The target is the bacterial major fimbrial subunit SMF-1: MLAAAPLAANAADGTITFNGKVTDKTCTISTPGGKDFAVNLPTVSKNTLATAGAVAGRTPFAINLTKCSAGNVATYFEPGSTVDFNTGRLLNQASANAATNVQLQLLGSNNQVLPIKAAGAGLAQTNSQWVTVGTDGSADLNYYAEYYATAAATPGDVTSSVKYTIIYN

The starting nanobody, numbered sequentially along the chain, is: QVQLQESGGGLVQAGGSLRLSCAVSGITFSLAAMYWYRQAPGKQRELVAIIFSSGSTFYADSAKGRFTISRDNTKNTVYLQMDNLKPEDTAVYYCNAYRGDDDYWGQGTQVTVSS

Structure prediction before any mutation:
């Protein structure tokens, strides 16, 4: 026998194709307090968060943009380690004295739930509204955060974070 | 053609005041955002203040409480009132206009604050 059978080397179960686009469109983030800012929710009673699905403490926040390229802009909240993968809510990451059975829920400017989940190519996340850039190059992206009870909440600290990226169309 | 012409710079003692002006032609001024930047020798250009087409304003931390940006759409002019000037305010001050993907810059005016 002159040769071994070399034929099995590149068998695969399937192919994953990745598609995307990088644009030369840009904005400057001009939010008061800078691009890295805090949203402070009010202190609420555990009794307000006593049953699964209860919400409280809805708090507005904005991302203010200047010198934007013409077109539409939105916020893409990055799914990551701070996000409950199944629900798209923010996990409580307080270390000591953490409240339990509570997450942070985001909402769009329309007061509808904004799950932190990936969107399709060229799409904004659910209820992350596209905002048209003004003629002066400005845009304001408006949101809310609130407590969400996954069961009867226990008292304690609630801390979380999310990275965000401005998207263009 | 678009022109931005700064004026009102000069030499002033610490604690004094200056008012910078920037006259704008060649664009629809009322639709533009207007900016003041400054650049000290050996330093990067930094934002000082913004006035949006709406009249809303923004100030860098270094300018808050001492500087006031304003606009007069009938004169196509933006102003920077600078009070309680300090030697660290010494720089070339630039007027900047942004509108419709276009970014226009003036030539700058020197402000020198002596101690």
């Amino acid at each position: 026998m002159l040769a071994a059978a070399p034929l099995a080397a590149n068998a695969a179960d399937g192919t994953i194709t990745f598609n995307g686009k990088v644009t030369d469109k840009t904005c400057t983030i001009s939010t008061p307090g800078g691009k890295d800012f805090a949203v402070n929710l009010p202190t609420v009673s555990k009794n307000t968060l006593a049953t699964a699905g209860a919400v409280a403490g809805r708090t507005p926040f904005a991302i203010n943009l200047t010198k934007c390229s013409a077109g539409n802009v939105a916020t893409y909240f990055e799914p990551g380690s701070t996000v409950d993968f199944n629900t798209g809510r923010l996990l409580n990451q307080a270390s000591a004295n953490a409240a339990t059975n509570v997450q942070l829920q985001l909402l769009g400017s329309n007061n509808q739930v904004l799950p932190i989940k990936a969107a399709g190519a060229g799409l904004a996340q659910t209820n992350s509204q596209w905002v048209t850039v003004g003629t002066d190059g400005s845009a304001d992206l408006n949101y809310y955060a609130e407590y969400y009870a996954t069961a009867a909440a226990t008292p304690g600290d609630v801390t979380s974070s999310v990275k965000y990226t401005i998207i263009y169309n | 053609q678009v022109q931005l012409q700064e004026s009102g710079g000069g030499l002033v003692q610490a604690g004094g005041s200056l008012r910078l002006s920037c006259a704008v032609s060649g664009i629809t001024f009322s639709l533009a955002a207007m900016y003041w930047y400054r650049q000290a020798p050996g330093k990067q250009r930094e934002l000082v203040a913004i006035i949006f087409s709406s009249g809303s304003t923004f100030y860098a931390d270094s300018a808050k409480g001492r500087f006031t940006i304003s606009r007069d759409n009938t004169k196509n002019t933006v102003y920077l009132q600078m009070d309680n000037l300090k030697p660290e305010d010494t720089a070339v001050y630039y007027c900047n206009a942004y509108r419709g993907d276009d970014d226009y810059w003036g030539q700058g005016t020197q402000v020198t604050v002596s101690s």

All structures and binding effects described here are predicted by computation, and none has been measured.

The first variant changes F to Q at position 52, in the nanobody's CDR2, and predicted affinity decreases sharply. In the parent, the phenyl ring rests against the target's T66 and S138, but with glutamine the model finds no reliable placement for the nanobody. A flexible, polar amide is probably a poor replacement for that flat packing surface. F52 stays.

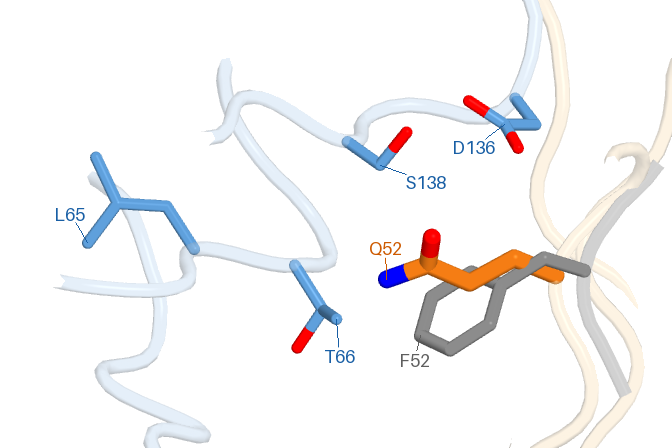
F to Q at position 52, with the old side chain in gray, the new one in orange, and target residues L65, T66, D136 and S138 in blue. Here and below, any dashes link polar atoms that lie close in one sampled model; the text goes by what most predictions agree on, which may be fewer bonds.

Y to L at position 98, in CDR3, is strongly disfavored by the calculation. The tyrosine lies against the target's K67, C68 and G137 and hydrogen bonds to the C68 backbone, whereas the leucine variant has no dependable bound structure. Leucine is hydrophobic but has neither a ring nor a hydroxyl, which suggests that hydrophobicity alone is not enough here.

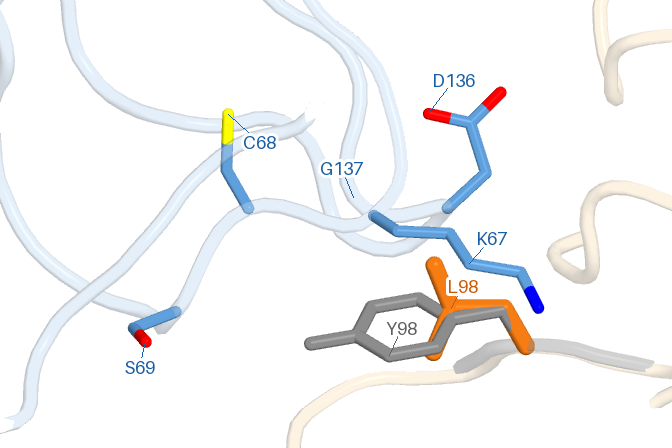
Y to L at position 98, overlaid on the parent's pose, near target residues K67, C68 and G137.

Y to A at position 98 is computed to be very unfavorable. Again the complex cannot be modelled with confidence. A methyl group would leave most of the tyrosine's space empty and could not supply its hydrogen bond, so the result is consistent with a need for both reach and polarity. The starting design remains the parent.

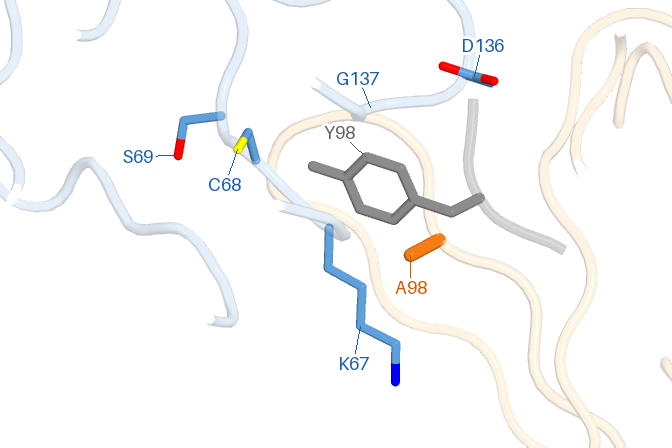
Y to A at position 98, shown with target residues K67, C68 and G137.

With L to I at position 31, in CDR1, the nanobody is much less likely to bind, by the model. The parent's L31 makes a backbone-to-backbone hydrogen bond with the target's D136, and the variant yields no convincing docked arrangement. Isoleucine branches closer to the main chain and might shift the loop, but it has the same backbone groups, so the contacts do not explain a loss this large. Leucine is kept.

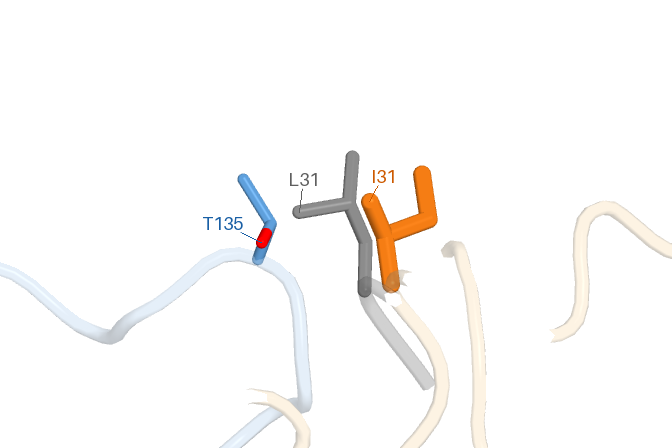
L to I at position 31, beside the target's T135.

Y to F at position 35, in CDR1, is computed to be favorable. The tyrosine packs against the target's K67, while the phenylalanine keeps that contact and also meets T66. The only chemical difference is the hydroxyl, which has no hydrogen bond to the target in the parent. Removing it plausibly lets the ring settle against the nonpolar parts of both residues without burying a polar group. This variant becomes the parent.

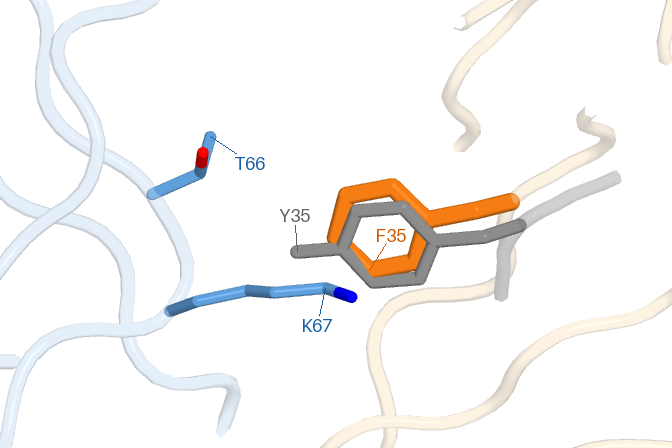
Y to F at position 35, with the target's T66 and K67.

The next substitution is G to R at position 100, in CDR3, and predicted affinity increases. G100 has a backbone hydrogen bond to the target's T135 in the starting design, but no consistent target contact in the current parent. With arginine, that bond between the two backbones is present again. No salt bridge appears, so a likely explanation is that replacing flexible glycine steadies the loop in a suitable shape. R100 is carried forward with F35.

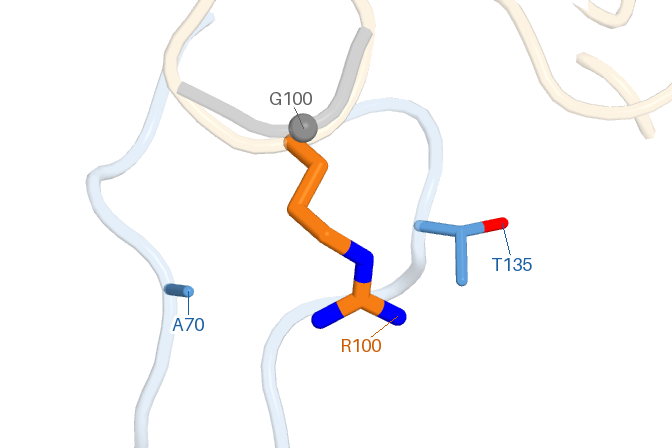
G to R at position 100, near the target's A70 and T135.

D to S at position 101, in CDR3, is disfavored by the calculation. Both aspartate and serine hydrogen bond to the backbone of the target's A70, so the contacts offer no clear reason. Aspartate's charge or geometry may contribute something beyond that bond, and the parent retains it.

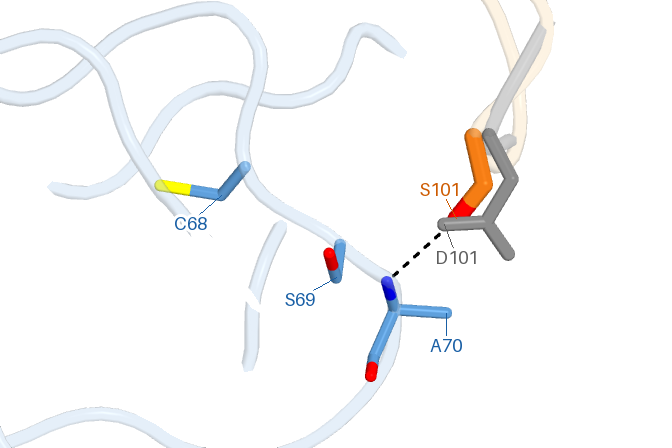
D to S at position 101, with target residues C68, S69 and A70.

L to I at position 31, now made on the parent carrying F35 and R100, leaves predicted affinity essentially unchanged. Leucine's backbone hydrogen bond to the target's D136 gives way to only glancing contact with T135 and D136. The same substitution is very costly in the starting design, so perhaps the improved interface depends less on this part of CDR1. An effect seen in one background need not transfer to another. With nothing gained, L31 stays.

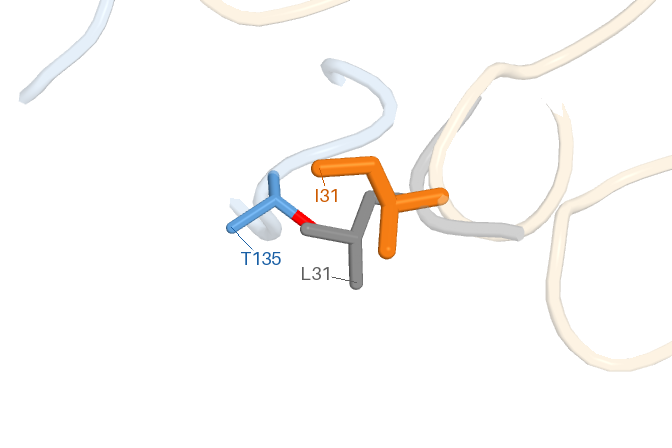
L to I at position 31, shown with target residue T135.

With D to Y at position 101, the modelled interface deteriorates. Tyrosine packs against the target's S69 and A70 but gives up aspartate's hydrogen bond to the A70 backbone. The nanobody's neighboring R100 also loses its backbone bond to the target's T135. The bulky ring may displace this stretch of CDR3, at a cost that its packing does not repay. The substitution is dropped.

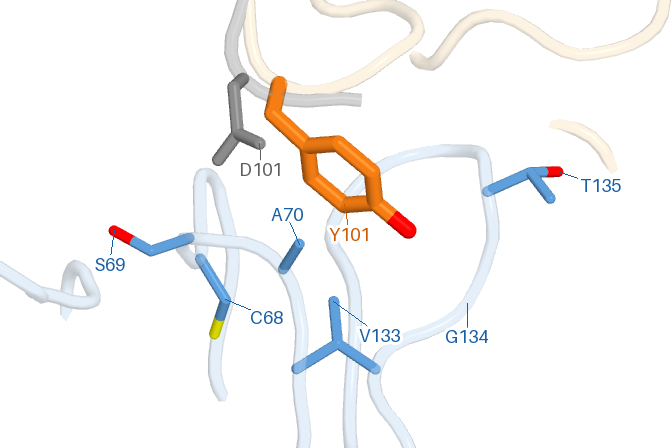
D to Y at position 101, among target residues including S69, A70 and T135.

Y to N at position 98 makes the nanobody far less likely to bind, by the model. The parent's tyrosine still touches the target's K67, C68 and G137 and bonds to the C68 backbone, while the variant cannot be placed reliably. Asparagine can form hydrogen bonds, but it is probably too short to make this one and too small to cover the same surface. Y98 is retained.

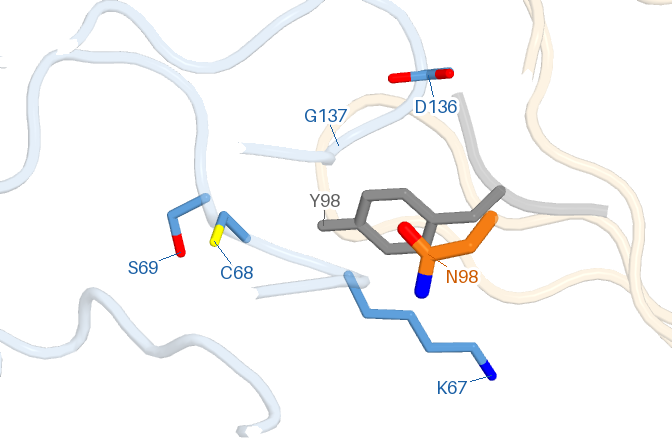
Y to N at position 98, superimposed on the parent's pose, with target residues K67, C68 and G137.

R to L at position 99, in CDR3, is favored by the calculation. Arginine only grazes the target's T135, whereas leucine packs against it. Its neighbors gain too: the nanobody's R100 now packs against T135 as well, and D101 against the target's S69. A compact hydrophobic side chain suits the methyl-bearing surface of threonine, and it seems to help seat the adjoining loop. L99 joins F35 and R100 in the new parent.

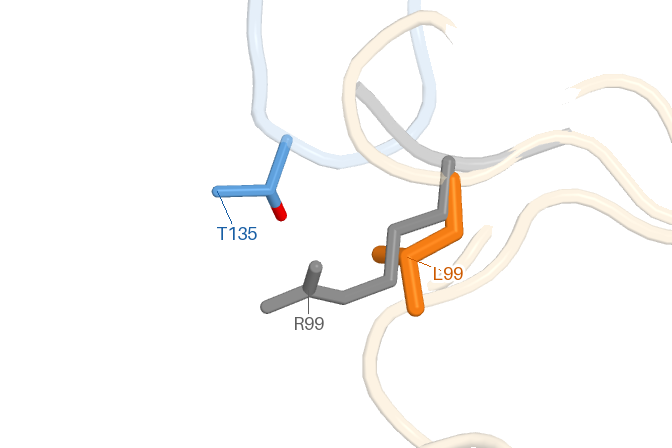
R to L at position 99, next to the target's T135.

Y to H at position 98 is computed to be unfavorable. Histidine keeps contact with the target's K67 but loses the packing with C68 and G137 and the hydrogen bond to the C68 backbone. Further along CDR3, R100 no longer packs against the target's T135, nor D101 against its S69 and A70. The smaller ring appears to do only part of tyrosine's job, which may include positioning the rest of the loop. The parent is unchanged.

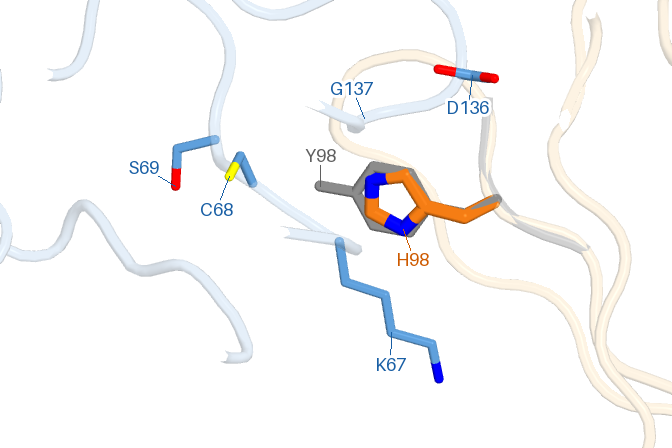
Y to H at position 98, beside target residues K67, C68 and G137.

For D to H at position 101, predicted affinity decreases steeply. Histidine preserves the packing with the target's S69 and A70 and the hydrogen bond to the A70 backbone. The only contact lost is the packing of the nanobody's R100 against the target's T135, which hardly accounts for the size of the drop. As with serine and tyrosine, losing the negative charge may matter, although D101 has no salt bridge to the target. Aspartate stays.

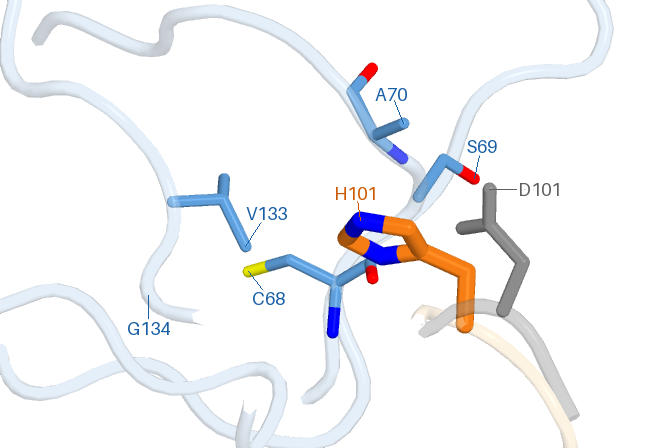
D to H at position 101, with target residues C68, S69, A70, V133 and G134.

N to D at position 96, in CDR3, is computed to be about neutral. Asparagine's hydrogen bond to the target's K67 becomes a salt bridge, while the nanobody's D101 loses its packing with the target's S69 and A70. These changes may cancel out. The lysine also already pairs with the nanobody's D103, so a second carboxylate could add little once the cost of removing its surrounding water is paid. N96 is kept.

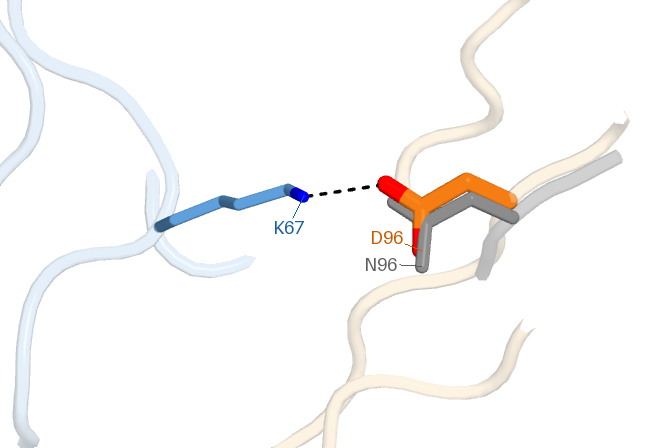
N to D at position 96, next to the target's K67.

The modelled interface deteriorates with F to H at position 35. Histidine still rests against the target's K67 but no longer meets T66. Of the three rings tried here, only phenylalanine contacts both residues, and it is also the least polar. That supports the idea that this spot prefers a nonpolar aromatic surface, and F35 remains.

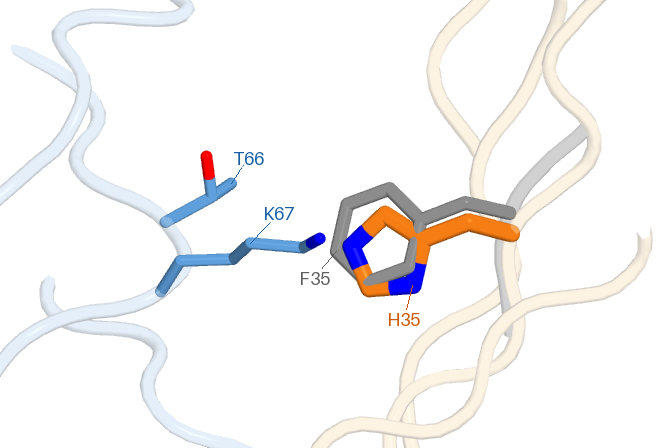
F to H at position 35, beside target residues T66 and K67.

F to Y at position 58, in CDR2, makes no appreciable difference to predicted affinity. Either ring lies against the target's P32, a common pairing of an aromatic side chain with proline. The added hydroxyl gains no target contact and presumably has room to sit harmlessly. The parent keeps F58.

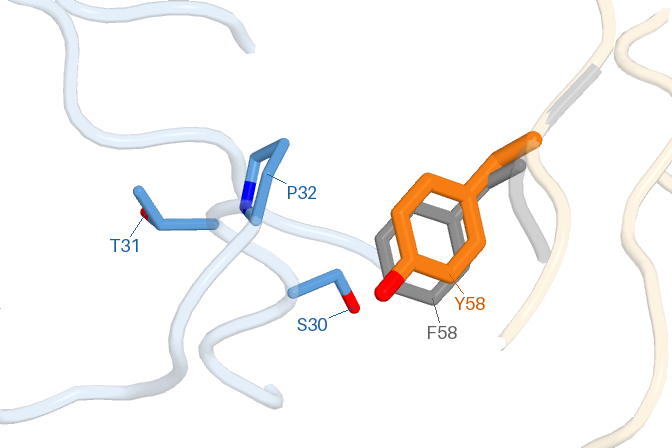
F to Y at position 58, with the target's S30, T31 and P32.

D to Q at position 103, in CDR3, is heavily disfavored by the calculation. The parent's aspartate forms a salt bridge with the target's K67, and the variant gives no trustworthy model of the complex. Loss of the charge pair is the most likely cause, though glutamine's extra length could also contribute. D103 is retained.

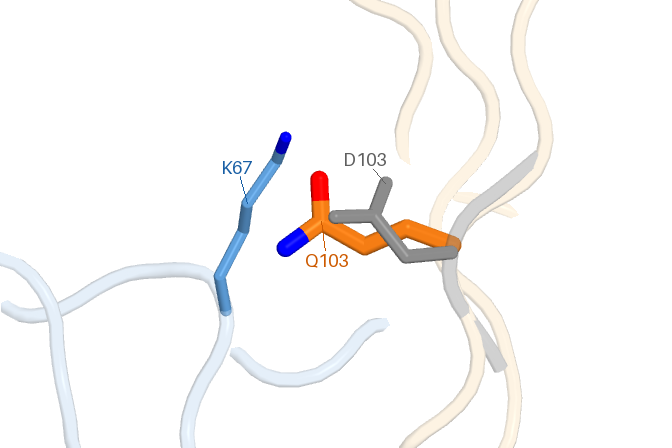
D to Q at position 103, overlaid on the parent's pose, beside the target's K67.

The best design overall carries Y to F at position 35, R to L at position 99 and G to R at position 100. By the model it is far more likely to bind than the starting nanobody, and its interface is predicted with confidence.

Its sequence is: QVQLQESGGGLVQAGGSLRLSCAVSGITFSLAAMFWYRQAPGKQRELVAIIFSSGSTFYADSAKGRFTISRDNTKNTVYLQMDNLKPEDTAVYYCNAYLRDDDYWGQGTQVTVSS

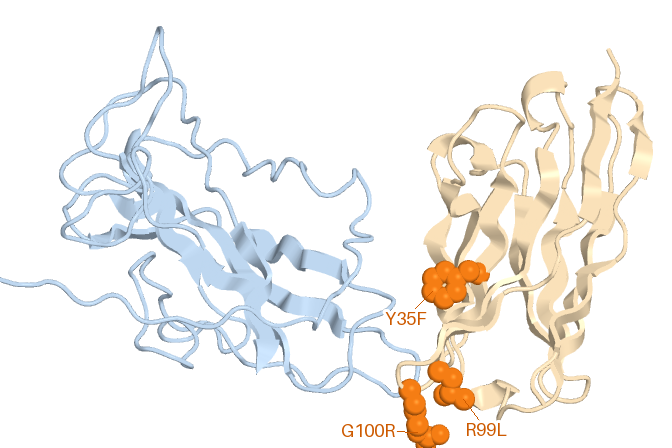
The whole final complex, with the target in pale blue, the nanobody in pale orange, and the side chains that differ from the start as orange spheres.

On these loops of SMF-1, the predictions favor a binder that surrounds the target's K67 with both rings and polar partners. The nanobody's F35 and Y98 pack against the lysine, N96 and the framework residue Y37 hydrogen bond to it, and D103 supplies the opposite charge. Position 35 does best with a nonpolar ring that also reaches the target's T66, and position 98 with tyrosine, which combines broad packing with a bond to the target's C68 backbone. A second acid at position 96 brings no predicted gain.

Around that center, the calculation favors phenylalanine at position 52 against the target's T66 and S138, leucine at 99 and arginine rather than glycine at 100 along its T135, and aspartate at 101 beside its S69 and A70. Position 58 accepts either phenylalanine or tyrosine. The nanobody's A33 and S53 contact the target's D136, but like Y37 they are never varied, so their preferences are unknown.

The predictions argue against shrinking Y98, neutralizing D103, making positions 35 or 52 more polar, and replacing D101, even with a residue that keeps its hydrogen bond. Isoleucine at position 31 is also best avoided, since its computed effect ranges from neutral to very unfavorable depending on the rest of the design.